# Mutating a minibinder against a SigE family sigma factor

The target is a SigE family RNA polymerase sigma factor from Ilumatobacter sp.

Target sequence: MIVHAAELPQGDPVRSLRLVADNTRAGSARSGIVALYEAEFRGVARLAYLLCGDTQQADDLAHDAFVRLYEHWDRVQEPERRLAYLRSIVVNLAHSAHRRKATARRHSHAPMLAVGGAAASAEDEALQRTSRPDVMAALATLPDRQRTAVVLRHWLRMTEGEIAEAMGCSVGSVRTHVARGHQTLAQRLGGIR

Starting binder: MDREGRRLLRELRRAFRRGDYPRARRFYFEILVELPPDSPYVREAKEVLAALNYREYRRRFAA

Modelled complex:
């Protein structure tokens, strides 16, 4: 359905209102992205970590994803669509970063330790409890699309349709990637007891 | 722009020195949103965040 913009009134007051709305929207976009960052950063960083296996790189990817969302803030108005778009950005960035992968492999073998003493923040604890080192090592052996599909399915509990949107592929491809990734993980983890 | 960038960087460094890493990350993100990518303040903020991440990784993984 195409809206016929040529039939809209076009006068100086309309142009002035759009310029004011653009400035107001820019201010609202700034406060909106900052609020979303505060609410979602750790979850997005967790996703990035599961995909790339490197906590420092995951932090960088998550920040880049929020900046890219901000650049497109006005094109994606619905909150649910913003989160979906953010996830697709993280997936794409993680795939690019994994192709440059020397640092990620080193960190994927590091244990996720609960450090004694003062309790970590809830966000830090969630990141530390997300995956054991043996699970992270197994995830690192999967091809990018299989790793992504398994992570989105089992850790983020996304539907196949949501995964397909985030990965830019068909639901049938998602099913195949999940099935193959899951089979490899089961083999590598020695039939979890 | 320069004045806001300098203020945000100062606040980022202050939060980092105090070990308030959530607050430091917020100032870092505000720098990324407010300033052009080629700004020297963005470059300096990335150096601070790299140091922050190194300390957090050591804290989490040190036995």

Each effect reflects how a predictive model rates the interface, so structures and outcomes alike are computed, not measured.

## The binder's helix 2 and the far end of helix 3

What happens when Y28->E puts an acid in place of an aromatic ring on helix 2?

The mutant ranks worse than the starting binder, which remains the working design. Neither can be placed reliably on the target, so no particular contact explains the difference.

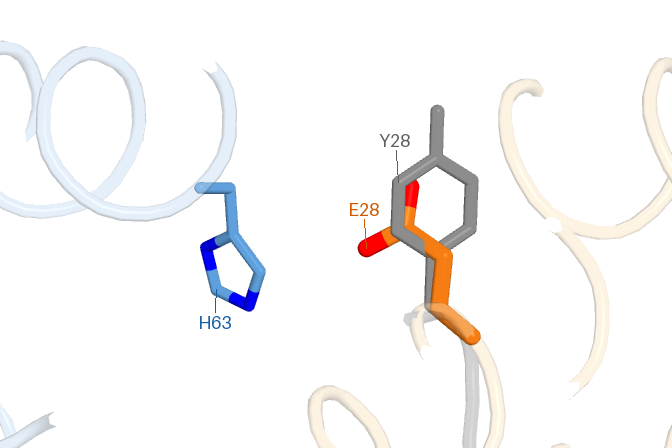
Y28->E near target H63, with the old binder laid onto the new pose, the old side chain gray, the new one orange and the target's residues blue. Dashes in these pictures mark polar contacts in a single prediction; the text follows the consensus of the predictions, so the two can differ.

How does F29->M + E56->H fare, with a mutation each in helices 2 and 3?

The predicted effect is negative. A flexible methionine replaces a rigid ring and helix 3 loses a negative charge, but the binder's position stays uncertain and neither mutation can be singled out.

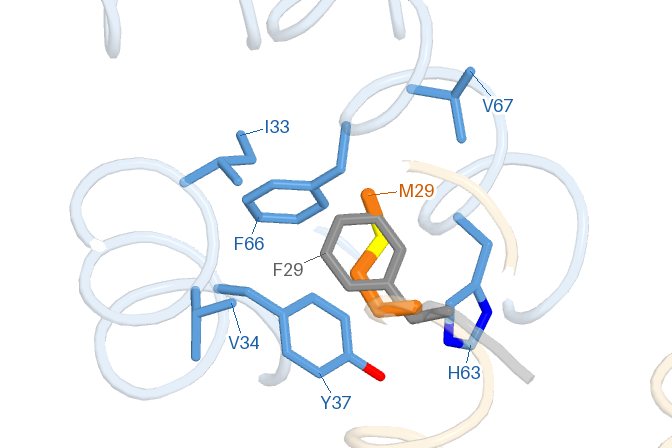
F29->M among target I33, V34, Y37, H63, F66 and V67.

What about smaller hydrophobic side chains on helix 2, as in F29->L + V33->A?

This pair is expected to hurt. There is still no dependable pose to read contacts from, though both mutations leave less nonpolar surface to bury against a partner.

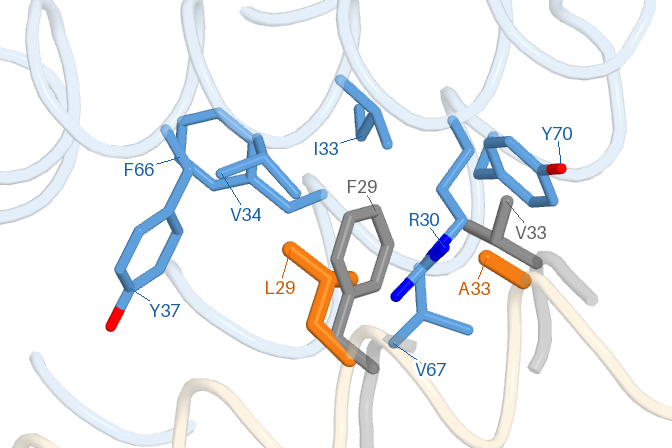
F29->L + V33->A with target R30, I33, V34, Y37, F66, V67 and Y70.

Does it matter if R26->M + F29->R moves an arginine one turn along helix 2?

It ranks worse, again without a trustworthy pose. Every mutant that replaces binder F29 has fallen behind, which suggests the ring is useful, although each also carries a second mutation.

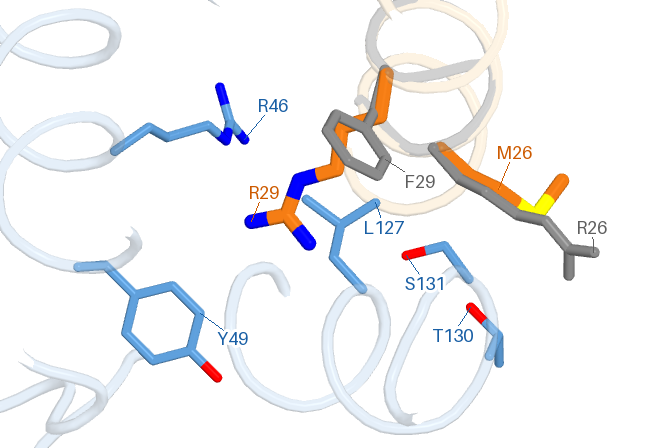
R26->M + F29->R with target R46, Y49, L127, T130 and S131, the old binder laid onto the new pose.

What does E56->K + A62->H do near the end of helix 3?

The predicted effect is neutral, and the starting binder stays in place. Reversing one charge and adding a histidine leave the docking as uncertain as before.

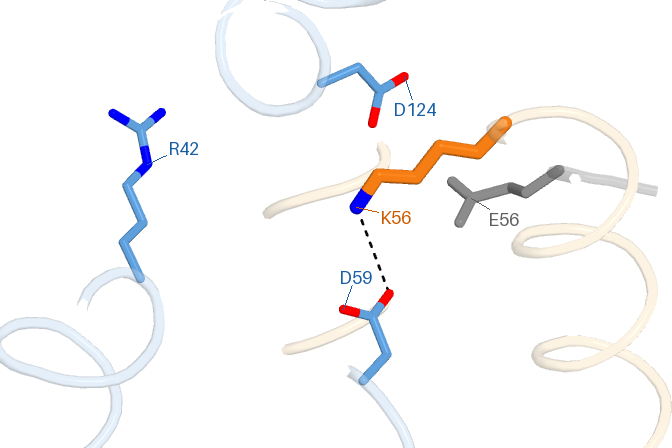
E56->K with target R42, D59 and D124.

## Single positions along the binder's helix 2

What comes of V33->I, which lengthens a side chain by one carbon?

The mutant ranks far better and becomes the working design. The binder now takes up a well-defined pose, with its I33 resting against target Y70. Isoleucine is branched and nonpolar like valine, and its extra reach probably lets it meet the aromatic ring.

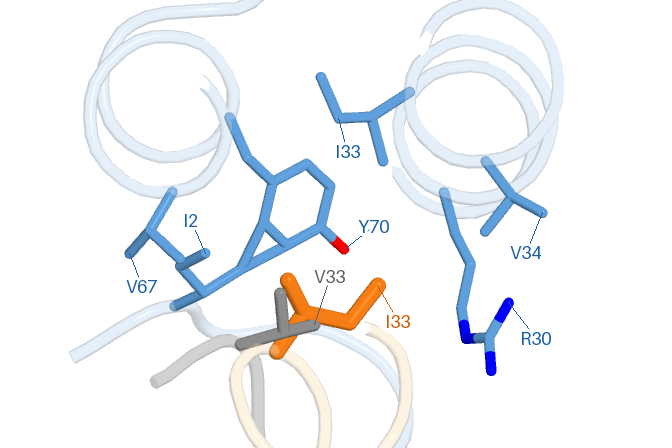
V33->I among target I2, R30, I33, V34, V67 and Y70.

How does the design respond to Y28->S?

The predicted effect is strongly negative. Binder Y28 lies against target H63, and with serine there the pose becomes unreliable. Serine keeps a hydroxyl but has no ring. Since glutamate also ranks worse here, the broad aromatic surface seems to be what counts.

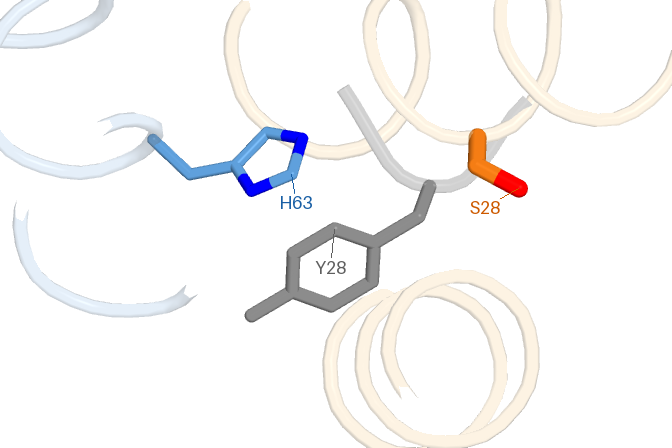
Y28->S beside target H63.

What if R26->H exchanges arginine for histidine?

This is expected to hurt a great deal. Binder R26 both leans on target E38 and forms a salt bridge with it, whereas the shorter, mostly neutral histidine offers only a hydrogen bond. The pose shifts and binder F29 gains contact with target V67, apparently too little to make up for the lost charge pair.

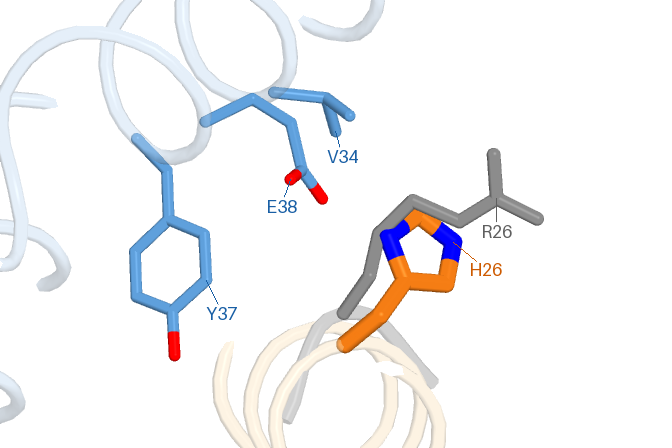
R26->H with target V34, Y37 and E38.

## The binder's helices 2 and 3 and the loop between them

Where does I31->T + A50->R, which makes two nonpolar positions polar, leave the binder?

It ranks better, and both mutations join the working design. Neither old residue holds a consistent target contact, while the new T31 just grazes target R18 and R50 grazes target Q56. The binder also shifts, letting its K46 form a salt bridge with target D60. The gain may therefore be indirect, and it cannot be assigned to either mutation alone.

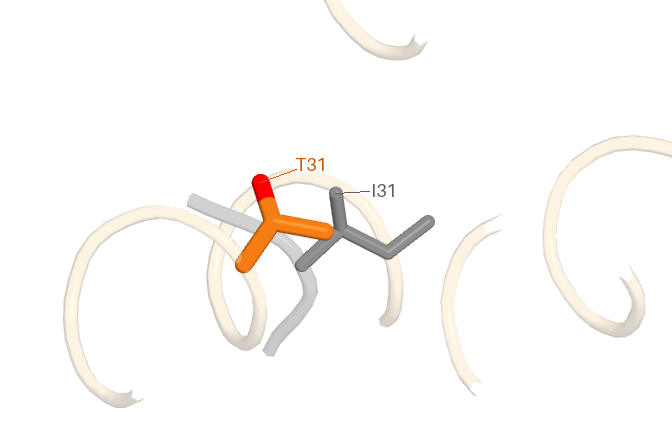
I31->T, with no target residue close enough to be drawn.

What follows when E30->A + R60->A trims two charged side chains?

The effect is predicted to be large and negative. Salt bridges from binder E30 to target R30 and from binder R60 to target D124 disappear, and the alanines make no lasting contacts. As the pose moves, binder E34 also loses its packing and salt bridge with target R30, and binder R26 leaves target V34. These losses probably outweigh a new hydrogen bond from binder N53 to target D59.

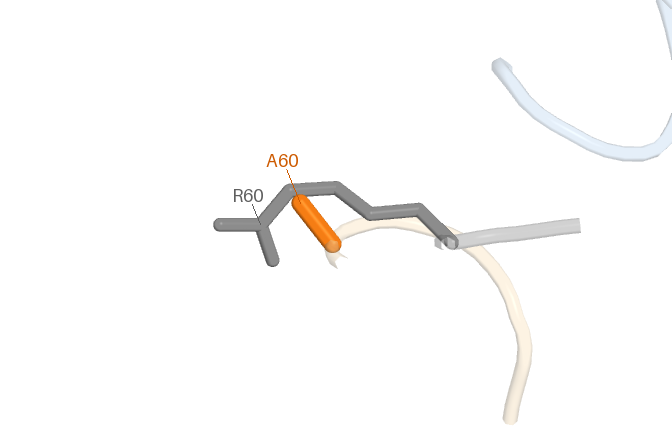
R60->A, with the old binder laid onto the new pose and no target residue near enough to draw.

How does L49->Q, an amide in place of a leucine on helix 3, compare?

It ranks about the same and is not kept. Leucine only brushes target D59 and H63, while glutamine hydrogen-bonds to D59. In the shifted pose, binder R25 meets target Y37 and binder N53 meets target D59. However, R25 also nears the like-charged target R42, and binder K46 loses its bridge to target D60, so gains and losses may cancel.

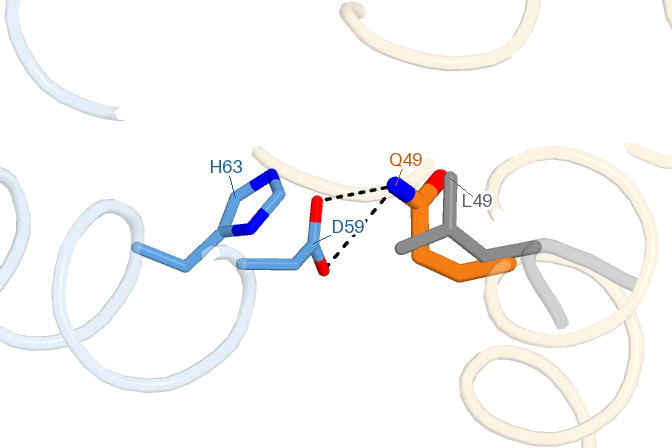
L49->Q beside target D59 and H63.

What is the effect of R26->S + L35->M, in helix 2 and the loop after it?

The mutant ranks far worse. Serine hydrogen-bonds to target E38 but gives up arginine's salt bridge and its packing against target V34 and E38. In the loop, the backbone hydrogen bond to target R18 is lost. The pose shifts, bringing binder R25 onto target Y37 and binder N53 into a hydrogen bond with target D59, while binder K46 loses its bridge to target D60. The result fits the preference for a long, positive side chain suggested by R26->H, though L35->M may contribute.

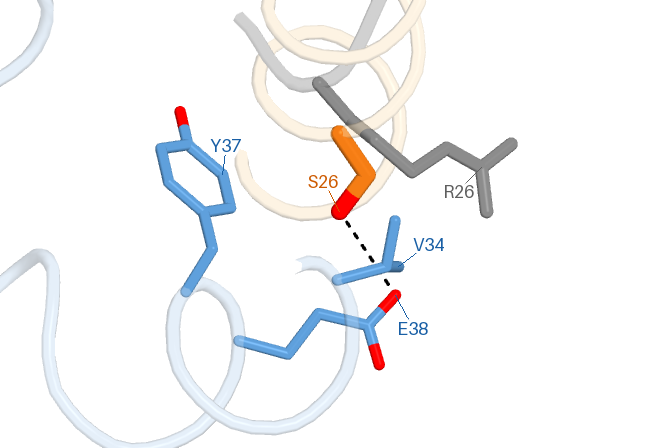
R26->S with target V34, Y37 and E38.

And what does I33->G do to the binder?

It is expected to hurt badly. The contact with target Y70 goes, and with it any reliable pose. Glycine has no side chain to bury and tends to loosen helices. Since valine also falls well short of isoleucine here, nonpolar reach is the likely requirement.

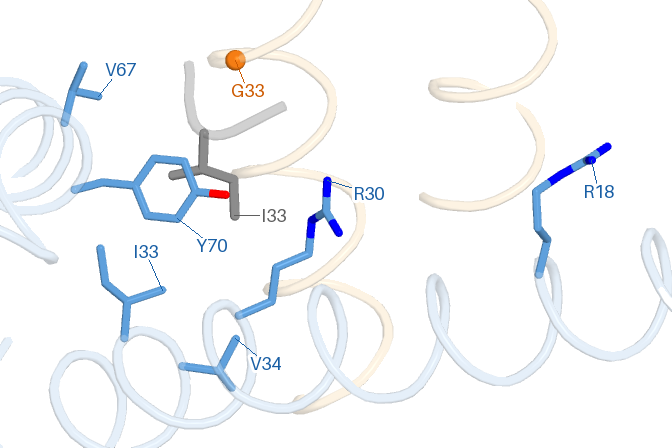
Binder I33->G among target R18, R30, I33, V34, V67 and Y70.

## The binder's helix 3 and the neighboring helix 2

What happens when Y54->R + F61->R swaps two aromatic residues on helix 3 for arginines?

The pair is expected to help and is carried into the working design. Neither ring has a steady partner on the target. The new R54 forms a salt bridge with target E123, while R61 remains unengaged. The pose adjusts, setting binder R25 against target Y37 and bringing binder R60 close to the like-charged target R42. The new bridge is a plausible source of the gain, but no mutant isolates it.

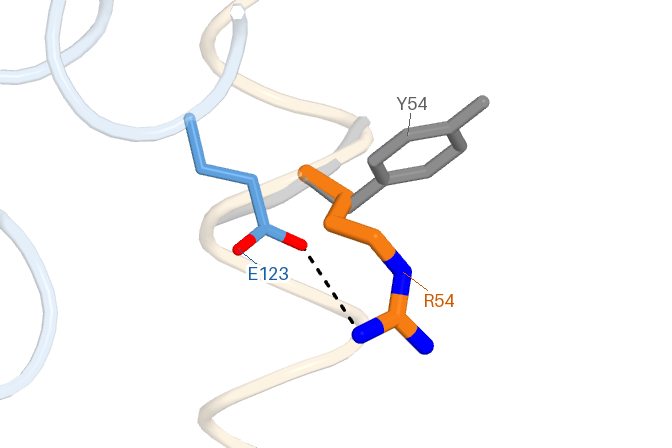
Y54->R beside target E123, with the old binder laid onto the new pose.

How does L49->Q behave on this working design?

This time the predicted effect is negative. Glutamine again trades light contact with target D59 and H63 for a hydrogen bond to D59, and the shift again breaks the bridge from binder K46 to target D60. Now, though, binder R25 loses its contact with target Y37 instead of gaining it, which may be why the mutation no longer breaks even.

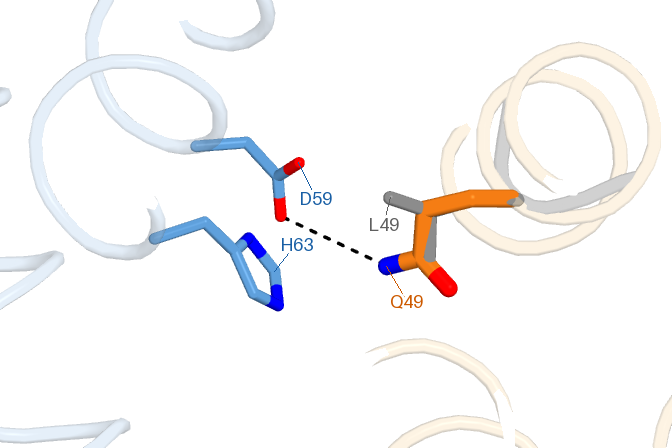
L49->Q with target D59 and H63, the old binder overlaid on the new pose.

What about the combination P22->F + L49->Q?

It ranks worse than the working design. Phenylalanine reaches target E38, where proline has no regular contact, but glutamine only skims target D59 and D60. In the altered pose, binder R60 moves away from target R42 and onto target A120, while binder R25 comes off target Y37. That last loss also occurs with L49->Q alone on this design and may matter more than the added packing.

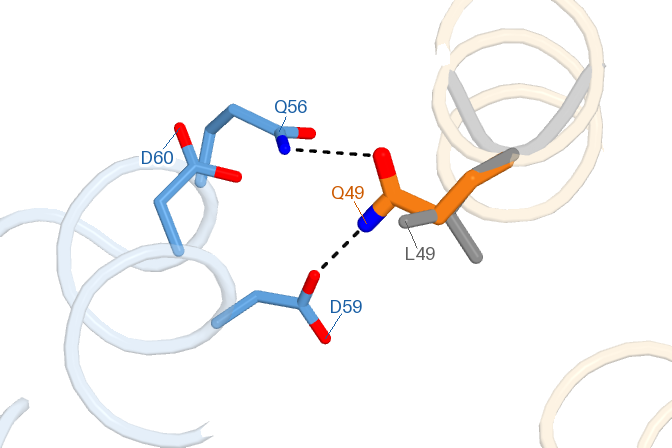
L49->Q with target Q56, D59 and D60, the old binder overlaid on the new pose.

How does E30->Y + K46->E, adding a ring and reversing a charge, turn out?

The predicted effect is sharply negative, and the binder can no longer be placed with confidence. In the working design, its E30 now only brushes target V34, while its K46 pairs with target D60. Glutamate at position 46 would probably repel that aspartate, although the bulky tyrosine could also be responsible.

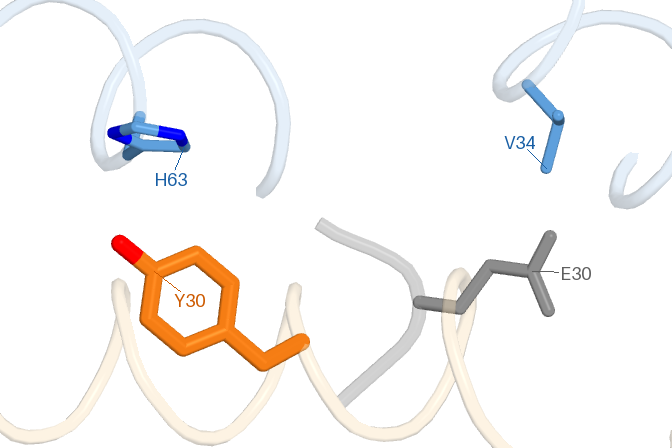
E30->Y with target V34 and H63.

What results from P22->F + R58->P, which takes a proline out of helix 2 and puts one into helix 3?

The mutant ranks far worse. Binder F22 again settles against target E38, and binder position 58 has no stable target contact before or after. With the shift in pose, binder N53 meets target Q56, binder R60 withdraws from target R42, and binder R25 loses target Y37. These contacts hardly explain so large a drop. Proline lacks the backbone hydrogen that a helix uses for bonding, so it may distort helix 3.

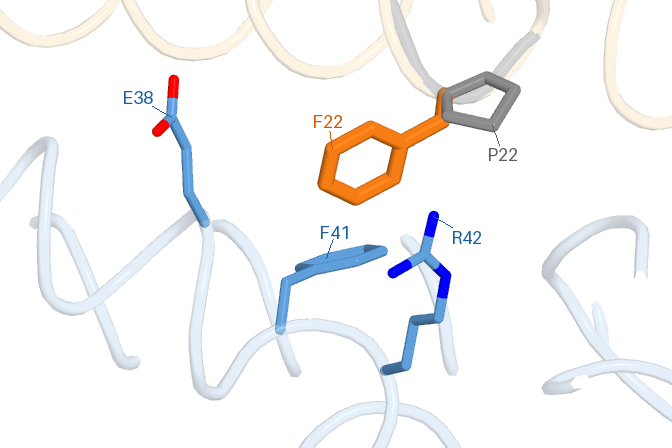
P22->F with target E38, F41 and R42, the old binder overlaid on the new pose.

## The whole interface

The best design carries I31->T + V33->I + A50->R + Y54->R + F61->R. It ranks far better than the start, and its interface is predicted with confidence.

Final binder: MDREGRRLLRELRRAFRRGDYPRARRFYFETLIELPPDSPYVREAKEVLRALNRREYRRRRAA

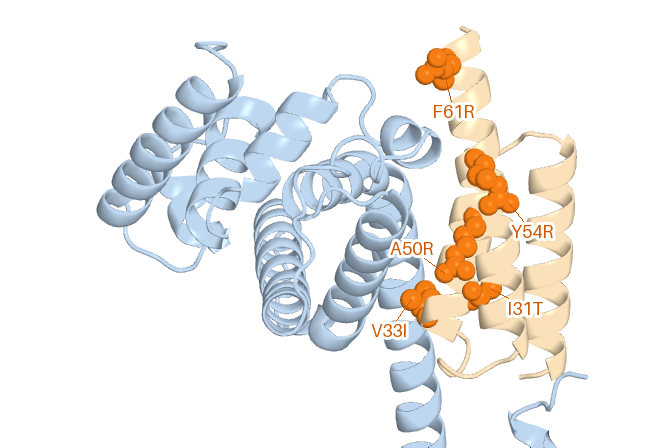
The final complex, with the target pale blue, the binder pale orange and the side chains that differ from the start as orange spheres.

The predictions favor a binder with large nonpolar and aromatic side chains along helix 2. Its I33 meets target Y70 and its Y28 meets target H63, and single mutations support both choices. Binder F29 sits among target I33, V34, Y37 and F66, while binder L32 covers target H63 and V67. Binder R25 lies against target Y37 and F41, with a backbone hydrogen bond to Y37. On helix 3, binder Y57 adds packing against target A122 and A126.

Around this patch, the predictions favor complementary charges: binder R26 with target E38, binder E34 with target R30, binder K46 with target D60, and binder R54 with target E123. The evidence is most direct for R26, where a hydrogen bond appears to be a poor substitute for arginine's salt bridge and packing. Binder R60 remains near target R42, a possible repulsion.

They disfavor shrinking binder positions 26, 28 or 33 and, on the weaker evidence of paired mutations, replacing F29, stripping the charges from E30 and R60 together, making position 46 acidic or putting proline into helix 3. Glutamine at binder position 49 brings no predicted gain even when it adds a hydrogen bond, so a new contact is best weighed against what the rest of the interface gives up.